Client: What are the two sequences?

Consultant: The target, a START-like domain-containing protein from Bacteroidota, is: MSKKQLYTLEYPVRCSPTILYDFLATSSGLQEWFADKVDDEDGTFSFSWNGSEDTAEVLDQEEEKFIRFHWSHAPKDEYFEFAIEKSEVTNQTILVIKDFAEKKEIKDQSMLWDHQVKDLFHRLGN

The starting design, a 65-residue minibinder, is: MDEEIAEALEELREKEVAELVRIKKPSEGPFRHYALFYFRTKDGEKVTVPIKSEKLEEFLEALSQ

Structure prediction before any mutation:
């Protein structure tokens, strides 16, 4: 069994950190782009796609900065994270995604994240 | 026709896709509701298109035309 490794993706976006964080860190916000149904019970999120459900625990978060999740079925040292950074040069907001995948799957997983983030950005603006 | 399917078909046309090579379903993460369609262009280049599972039937019908 191949060990998964951390990979990081960055996406410039025209959105305030306040609005972006709501889409990344609340059940109502995540339901707009990430999953078909999202519920949050005291830091345990349930996500549904086509009736298939996964749960994740919030490991840590800071308003307008980041939220880190752990899939309930994943090894303890794995997580996924949404973070918000700002370019000091352009003053542009940057969505930073961290995730774990086997090395051979990172390219495909990155493409899928690109597709999901395209949907998010569509929801955030024209 | 679904907007995402229309965009996918336009990409396939623009890149001169010649054949469907395989279909793969991701086994983990928030992507288990996707299928990845791997195509090959006339020049032998690979083009990959993600399609949500709920849209698979419509996409397959569109490809058959």
């Amino acid at each position: 069994m191949s060990k998964k490794q951390l990979y990081t993706l960055e996406y410039p976006v025209r959105c305030s950190p306040t609005i972006l964080y709501d889409f990344l860190a609340t059940s109502s916000g995540l339901q707009e782009w990430f999953a078909d149904k999202v519920d949050d019970e005291d830091g345990t999120f349930s996500f549904s796609w086509n009736g298939s459900e996964d749960t994740a625990e919030v490991l840590d978060q800071e308003e307008e900065k980041f939220i880190r999740f752990h899939w309930s079925h994943a090894p303890k040292d794995e997580y996924f994270e949404f973070a918000i950074e700002k370019s000091e040069v352009t003053n542009q907001t940057i969505l930073v995604i961290k995730d774990f995948a086997e090395k051979k799957e990172i390219k495909d997983q990155s493409m899928l994240w690109d597709h999901q983030v395209k949907d998010l950005f569509h929801r955030l603006g024209n | 026709m679904d907007e995402e399917i229309a965009e996918a078909l336009e990409e396939l046309r623009e890149k001169e896709v010649a054949e469907l090579v395989r279909i793969k379903k991701p086994s983990e993460g928030p992507f288990r509701h996707y299928a990845l369609f791997y195509f090959r262009t006339k020049d032998g280049e690979k083009v990959t298109v993600p399609i949500k599972s709920e849209k698979l039937e419509e996409f397959l019908e569109a490809l058959s035309q």

Client: Where does the binder sit?

Consultant: Against a target helix running through Asp108, Leu112 and Gln116, and beside strands bearing the target's Trp49, Asp54 and Trp71. Every structure and binding effect here is computed, with nothing measured. All mutations are in the binder.

Client: What happens with glutamate 28 to leucine and leucine 36 to isoleucine?

Consultant: The pair is predicted to be tolerated, and the starting design remains the running best. Loop position 28 loses its salt bridge to target Lys4. On the second strand, Ile36 keeps leucine's packing against target Asp108 and Leu112 and adds Met111, a conservative exchange.

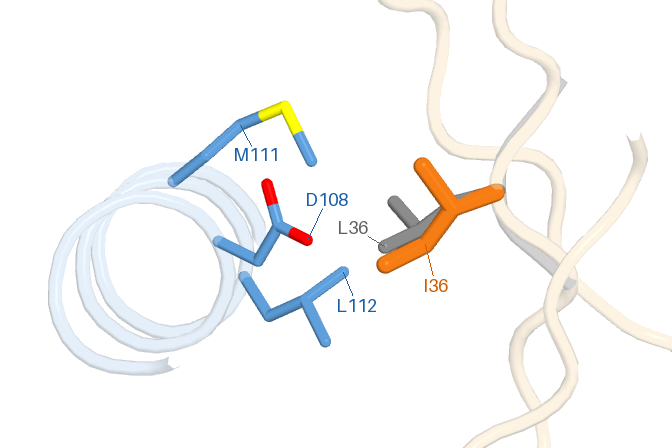
Leucine 36 to isoleucine near target Asp108, Met111 and Leu112, with the old side chain gray, the new one orange and target residues blue. Dashes in these pictures mark polar contacts in a single prediction; the description keeps to bonds found in a majority of the models.

Client: And phenylalanine 31 to tyrosine with tyrosine 38 to aspartate?

Consultant: These are predicted to be severely damaging, leaving no reliable placement for the binder. Loop residue Phe31 normally nestles against target Leu112 and Trp113, while strand residue Tyr38 hydrogen-bonds to target Asp108. Aspartate might repel that acid, but neither mutation is isolated.

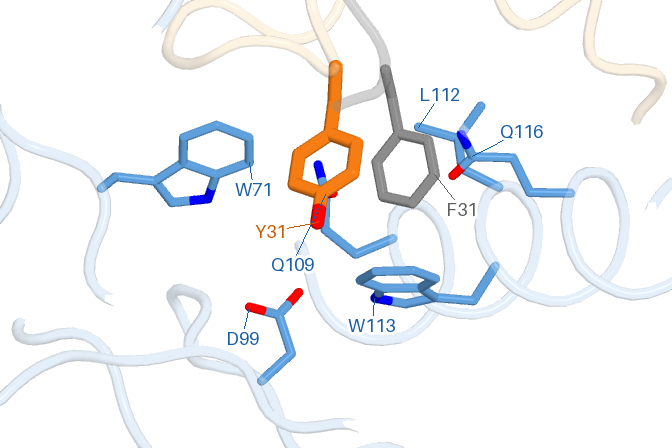
Phenylalanine 31 to tyrosine near target Leu112, Trp113 and Gln116.

Client: What about proline 30 to serine and tyrosine 34 to phenylalanine?

Consultant: This variant is predicted to bind more tightly and becomes the running best. The binder shifts, and Ser30 replaces proline's packing among aromatic rings with hydrogen bonds to target Trp71 and Asp99. Binder Phe34, on the second strand, loses the hydrogen bond to target Gln116 and lies against Trp49 and Leu112. Both plausibly suit their new surroundings, so they share the credit.

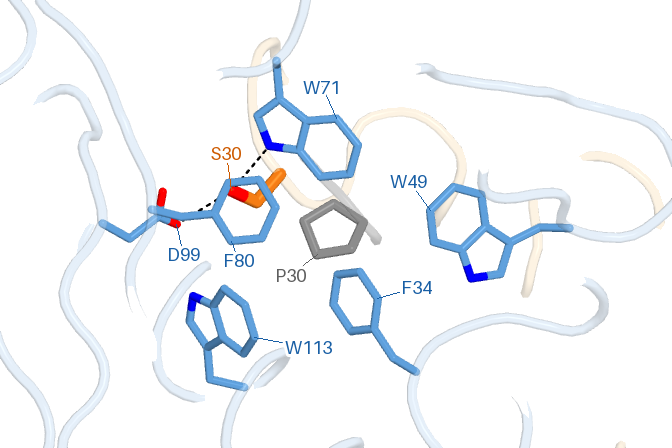
Proline 30 to serine near target Trp49, Trp71, Asp99 and Trp113.

Client: From there, leucine 36 to tyrosine and lysine 52 to alanine?

Consultant: Much weaker binding is predicted, with no dependable pose. Tyrosine may be too bulky beside target Leu112, and alanine cannot make the salt bridge that Lys52, on the third strand, forms with target Asp36.

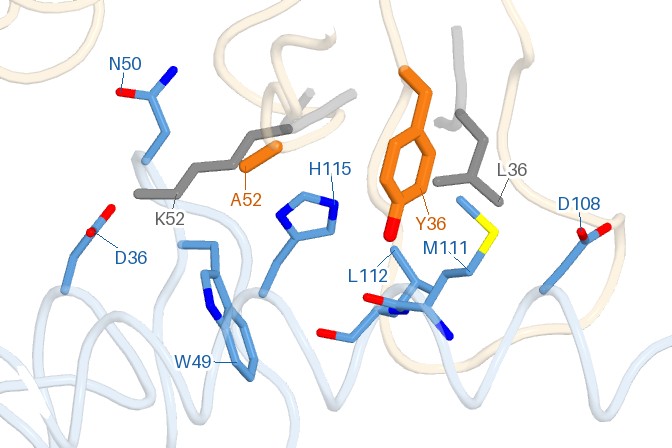
Leucine 36 to tyrosine and lysine 52 to alanine near target Asp36, Trp49 and Leu112.

Client: How about glycine 29 to histidine with arginine 32 to glutamine?

Consultant: They are predicted to be very damaging, and the binder's position becomes uncertain. Gly29 only grazes the target, but a ring could crowd the loop. Glutamine lacks the charge behind Arg32's salt bridge to target Asp54.

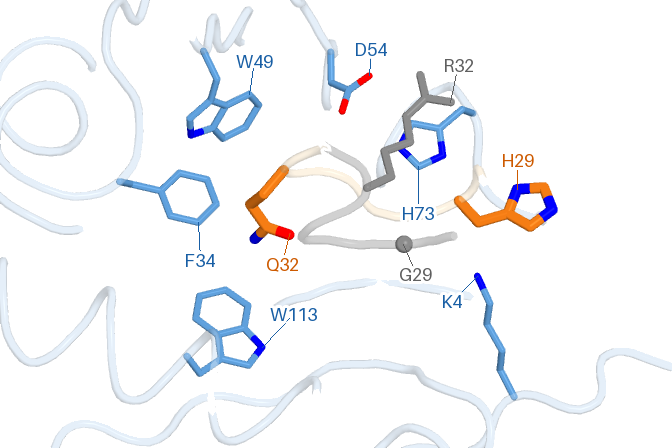
Arginine 32 to glutamine and glycine 29 to histidine, overlaid on the earlier pose, near target Lys4, Asp54 and His73.

Client: Proline 50 to alanine and glutamate 54 to aspartate?

Consultant: The variant is predicted to bind far more weakly. Pro50, on the third strand, rests on target Leu112 and His115, which alanine merely brushes. The shorter acid in the second helix loses a hydrogen bond to target Ser52. The binder also shifts, and Ser30's bond to target Asp99 disappears.

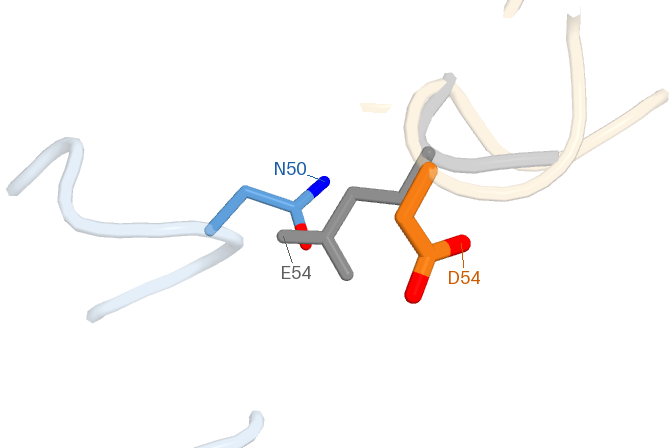
Glutamate 54 to aspartate near target Asn50, with the old binder overlaid on the new pose.

Client: What does phenylalanine 31 to asparagine do alone?

Consultant: It is predicted to be highly damaging, and no convincing pose emerges. A small polar amide probably cannot replace the ring's hydrophobic packing against target Leu112 and Trp113.

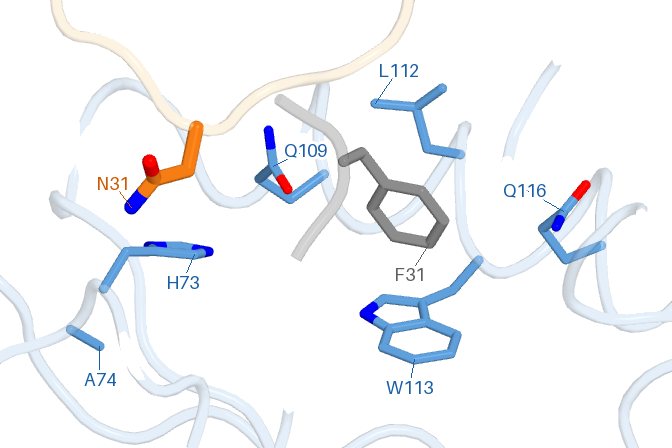
Phenylalanine 31 to asparagine, overlaid on the earlier pose, near target Leu112, Trp113 and Gln116.

Client: And phenylalanine 31 to tyrosine with threonine 48 to alanine?

Consultant: Binding is predicted to be much weaker, again without a trustworthy pose. Tyrosine adds a hydroxyl to that packed ring, while alanine trims a third-strand residue touching target Met111. This pair alone cannot show which matters.

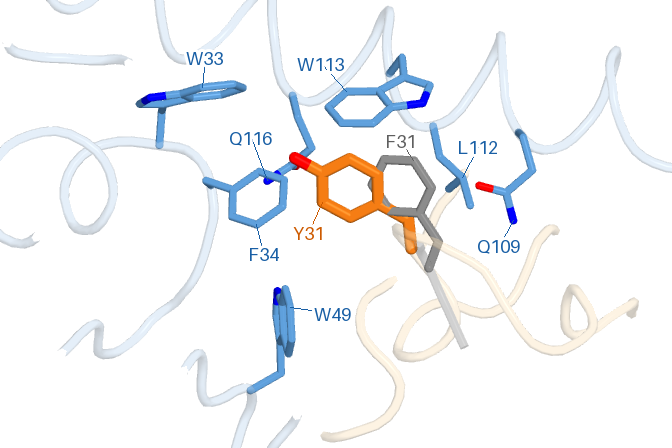
Phenylalanine 31 to tyrosine near target Trp49, Leu112 and Trp113.

Client: What about glutamate 54 to lysine?

Consultant: That is predicted to be strongly damaging. Lysine gains a salt bridge to target Asp36 but loses the hydrogen bond to target Ser52, and binder Arg32 loses its bond to target His73. Those losses may outweigh the new charge pair.

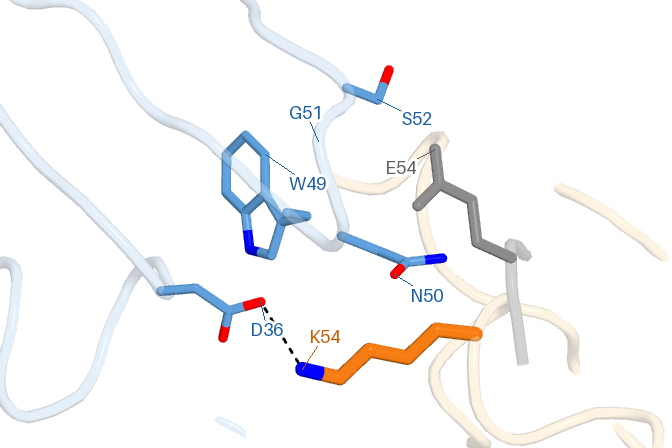
Glutamate 54 to lysine near target Asp36, Asn50 and Ser52.

Client: Threonine 48 to alanine by itself?

Consultant: It is predicted to bind much more tightly and becomes the running best. Packing on target Met111 gives way to a backbone hydrogen bond with target His115, and binder Arg22 pairs with target Asp108 in place of Lys24. The smaller side chain may let the strand settle closer. Alanine alone therefore doesn't explain the poor prediction when paired with Tyr31.

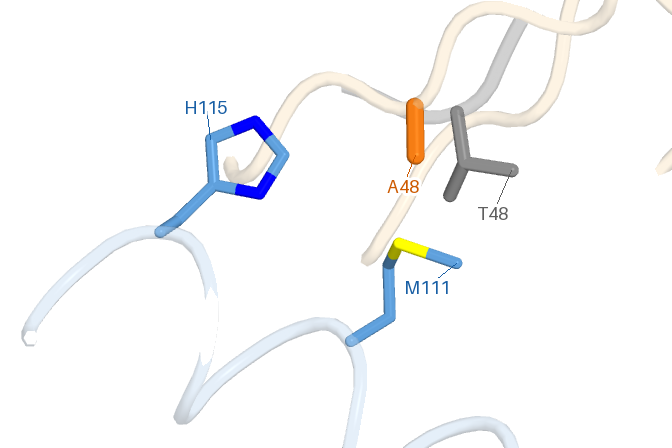
Threonine 48 to alanine near target Met111 and His115.

Client: Next, leucine 36 to valine and lysine 52 to asparagine?

Consultant: Together they are predicted to be very damaging. Valine still touches target Leu112 but no longer Asp108. Asparagine hydrogen-bonds to the backbone of target Trp49 but forfeits the salt bridge to target Asp36. Lost reach, lost charge or both could be responsible.

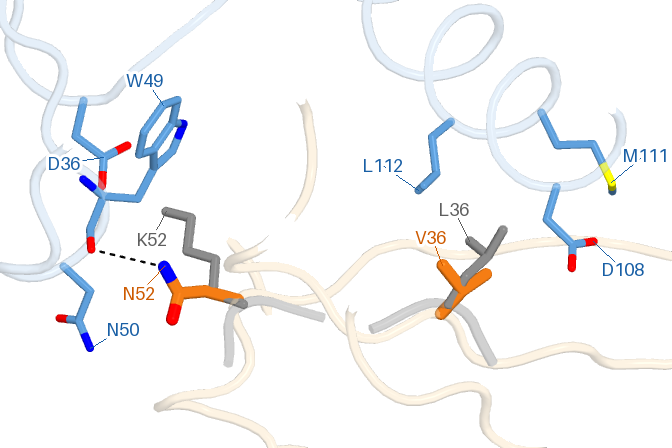
Lysine 52 to asparagine and leucine 36 to valine near target Asp36, Trp49, Asp108 and Leu112.

Client: Glycine 29 to alanine with lysine 52 to arginine?

Consultant: This variant is predicted to bind far more weakly. Arginine preserves lysine's contacts with target Asp36 and Trp49, and alanine adds packing on target Trp71, so these contacts don't explain it. The loop may need glycine's flexibility.

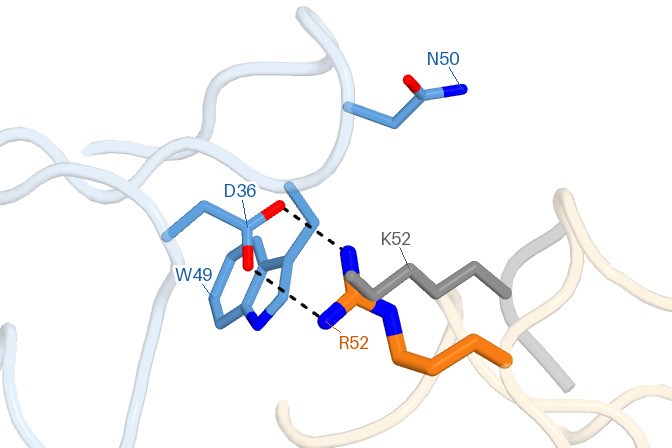
Lysine 52 to arginine near target Asp36, Trp49 and Asn50.

Client: How do lysine 25 to glutamate and glutamate 28 to serine fare?

Consultant: They are predicted to be advantageous, giving a new running best. Position 25, previously without lasting contact, only skims target Glu105. Ser28 keeps the backbone bond to target Lys4 and adds hydrogen bonds to Glu105 and the backbone of Glu102. A small neutral hydroxyl plausibly suits those acids better, though the mutations aren't separated. Binder Lys24 also regains its salt bridge to target Asp108.

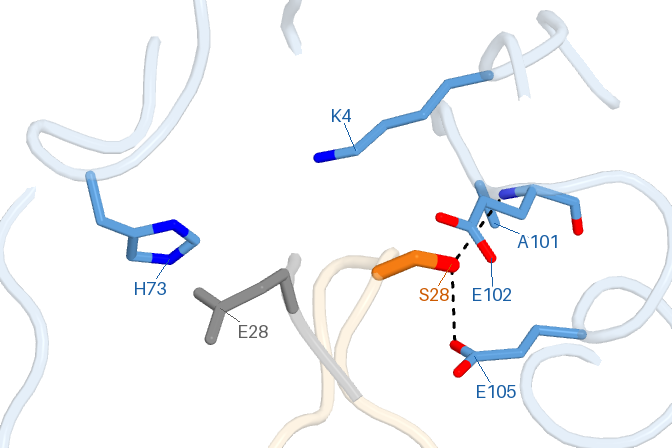
Glutamate 28 to serine near target Lys4, Glu102 and Glu105.

Client: And serine 28 to glutamate with serine 30 to alanine?

Consultant: The prediction is much weaker binding, with no credible placement. Both hydroxyls go, including Ser30's, which bonds to target Trp71 and Asp99. Glu28 was present in earlier running bests, so I suspect Ala30 more.

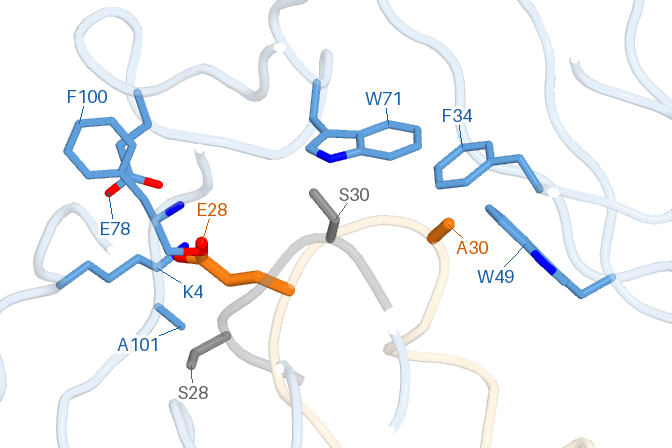
Serine 30 to alanine and serine 28 to glutamate, overlaid on the earlier pose, near target Lys4, Trp49 and Trp71.

Client: What about phenylalanine 31 to tyrosine with leucine 36 to isoleucine?

Consultant: These are predicted to be tolerated, leaving the running best unchanged. Tyr31 keeps the ring's packing and adds a hydrogen bond to the backbone of target Phe34, while Ile36 again reaches target Met111. Given the earlier tyrosine variants, its acceptability seems to depend on the surrounding sequence.

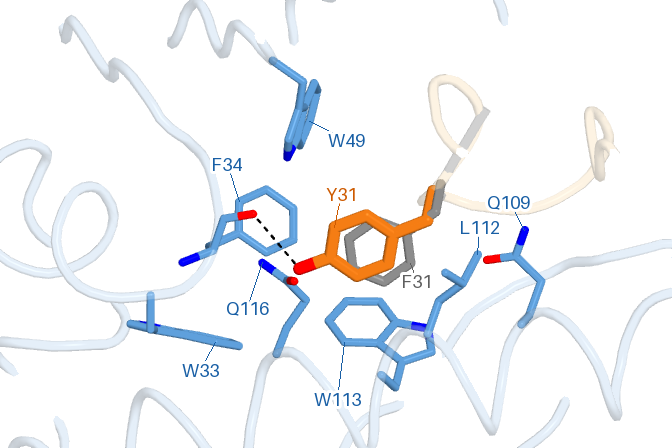
Phenylalanine 31 to tyrosine near target Phe34, Trp49, Leu112 and Trp113.

Client: Serine 30 to alanine and leucine 36 to lysine?

Consultant: They are predicted to be severely damaging, and the pose is unresolved. Alanine again removes the hydroxyl facing target Trp71 and Asp99. Lysine could pair with target Asp108, but would put charge beside hydrophobic Leu112. Either mutation might be responsible.

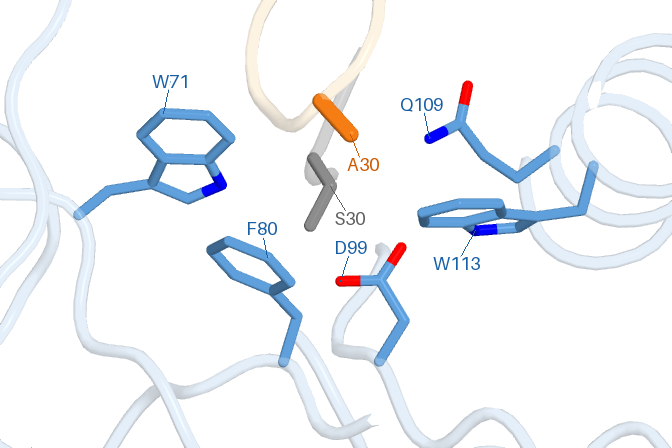
Serine 30 to alanine near target Trp71, Asp99 and Trp113.

Client: Glutamate 25 to asparagine with arginine 32 to alanine?

Consultant: The variant is predicted to bind much more weakly. Position 25 had little contact to lose, whereas removing Arg32 sacrifices a salt bridge to target Asp54 and a hydrogen bond and packing with target His73. That seems the likelier cause.

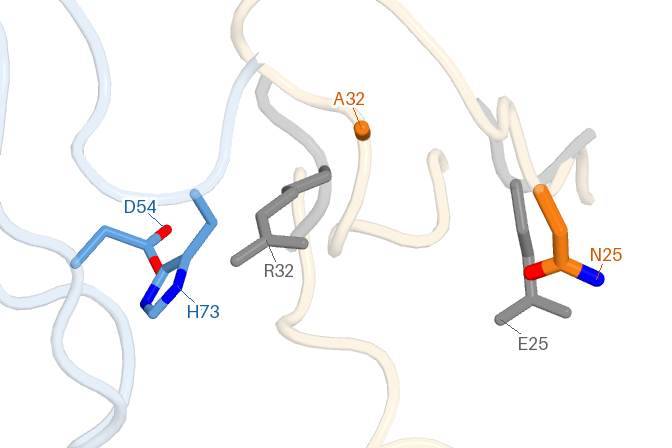
Arginine 32 to alanine and glutamate 25 to asparagine, with target Asp54 and His73.

Client: And lysine 24 to histidine?

Consultant: It is predicted to be damaging, though less severely. On the first strand, histidine hydrogen-bonds to target Asp108 and Gln109 but loses lysine's salt bridge, and binder Pro26 leaves target Glu105 and Asp108. A flexible, charged side chain probably suits this acidic patch better.

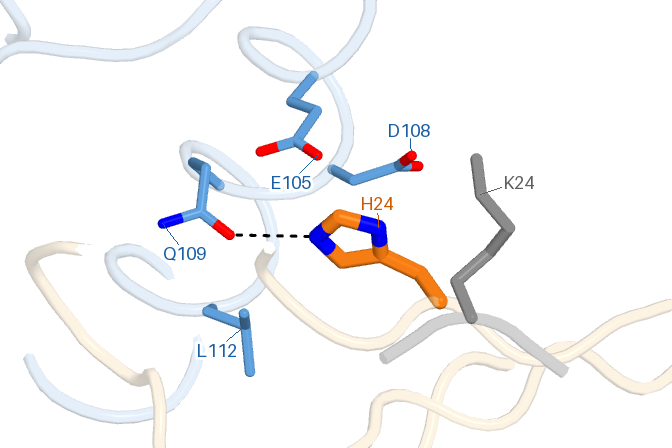
Lysine 24 to histidine near target Glu105, Asp108 and Gln109.

Client: Which design comes out best overall?

Consultant: The one carrying Glu25, Ser28, Ser30, Phe34 and Ala48. It is predicted to bind much more tightly than the start, with a confidently modelled interface. Its sequence is: MDEEIAEALEELREKEVAELVRIKEPSSGSFRHFALFYFRTKDGEKVAVPIKSEKLEEFLEALSQ

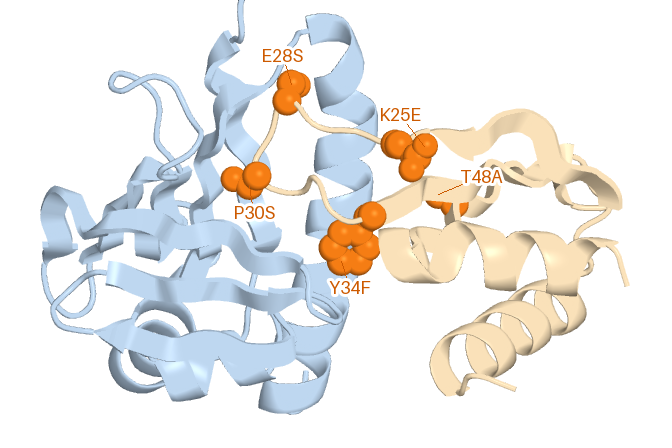
The final complex, with the target pale blue, the binder pale orange and side chains differing from the start as orange spheres.

Client: So what does this target want from a binder?

Consultant: The predictions favor a hydrophobic center around target Trp49, Leu112 and Trp113, supplied by binder Phe31, Phe34, Pro50 and leucine or isoleucine at 36. Nearby, they favor small residues: serines at 28 and 30 for hydrogen bonding, glycine at 29 and alanine at 48. Binder Lys24, Arg32 and Lys52 meet target Asp108, Asp54 and Asp36 respectively, while binder Tyr38 hydrogen-bonds to target Asp108 and binder Glu54 to target Ser52.

They argue against a small polar residue at 31, lysine at 54 and histidine at 24. Removing Ser30's hydroxyl or the charge at 32 or 52 also looks costly, though that evidence comes from paired mutations. An added contact alone doesn't guarantee tighter predicted binding.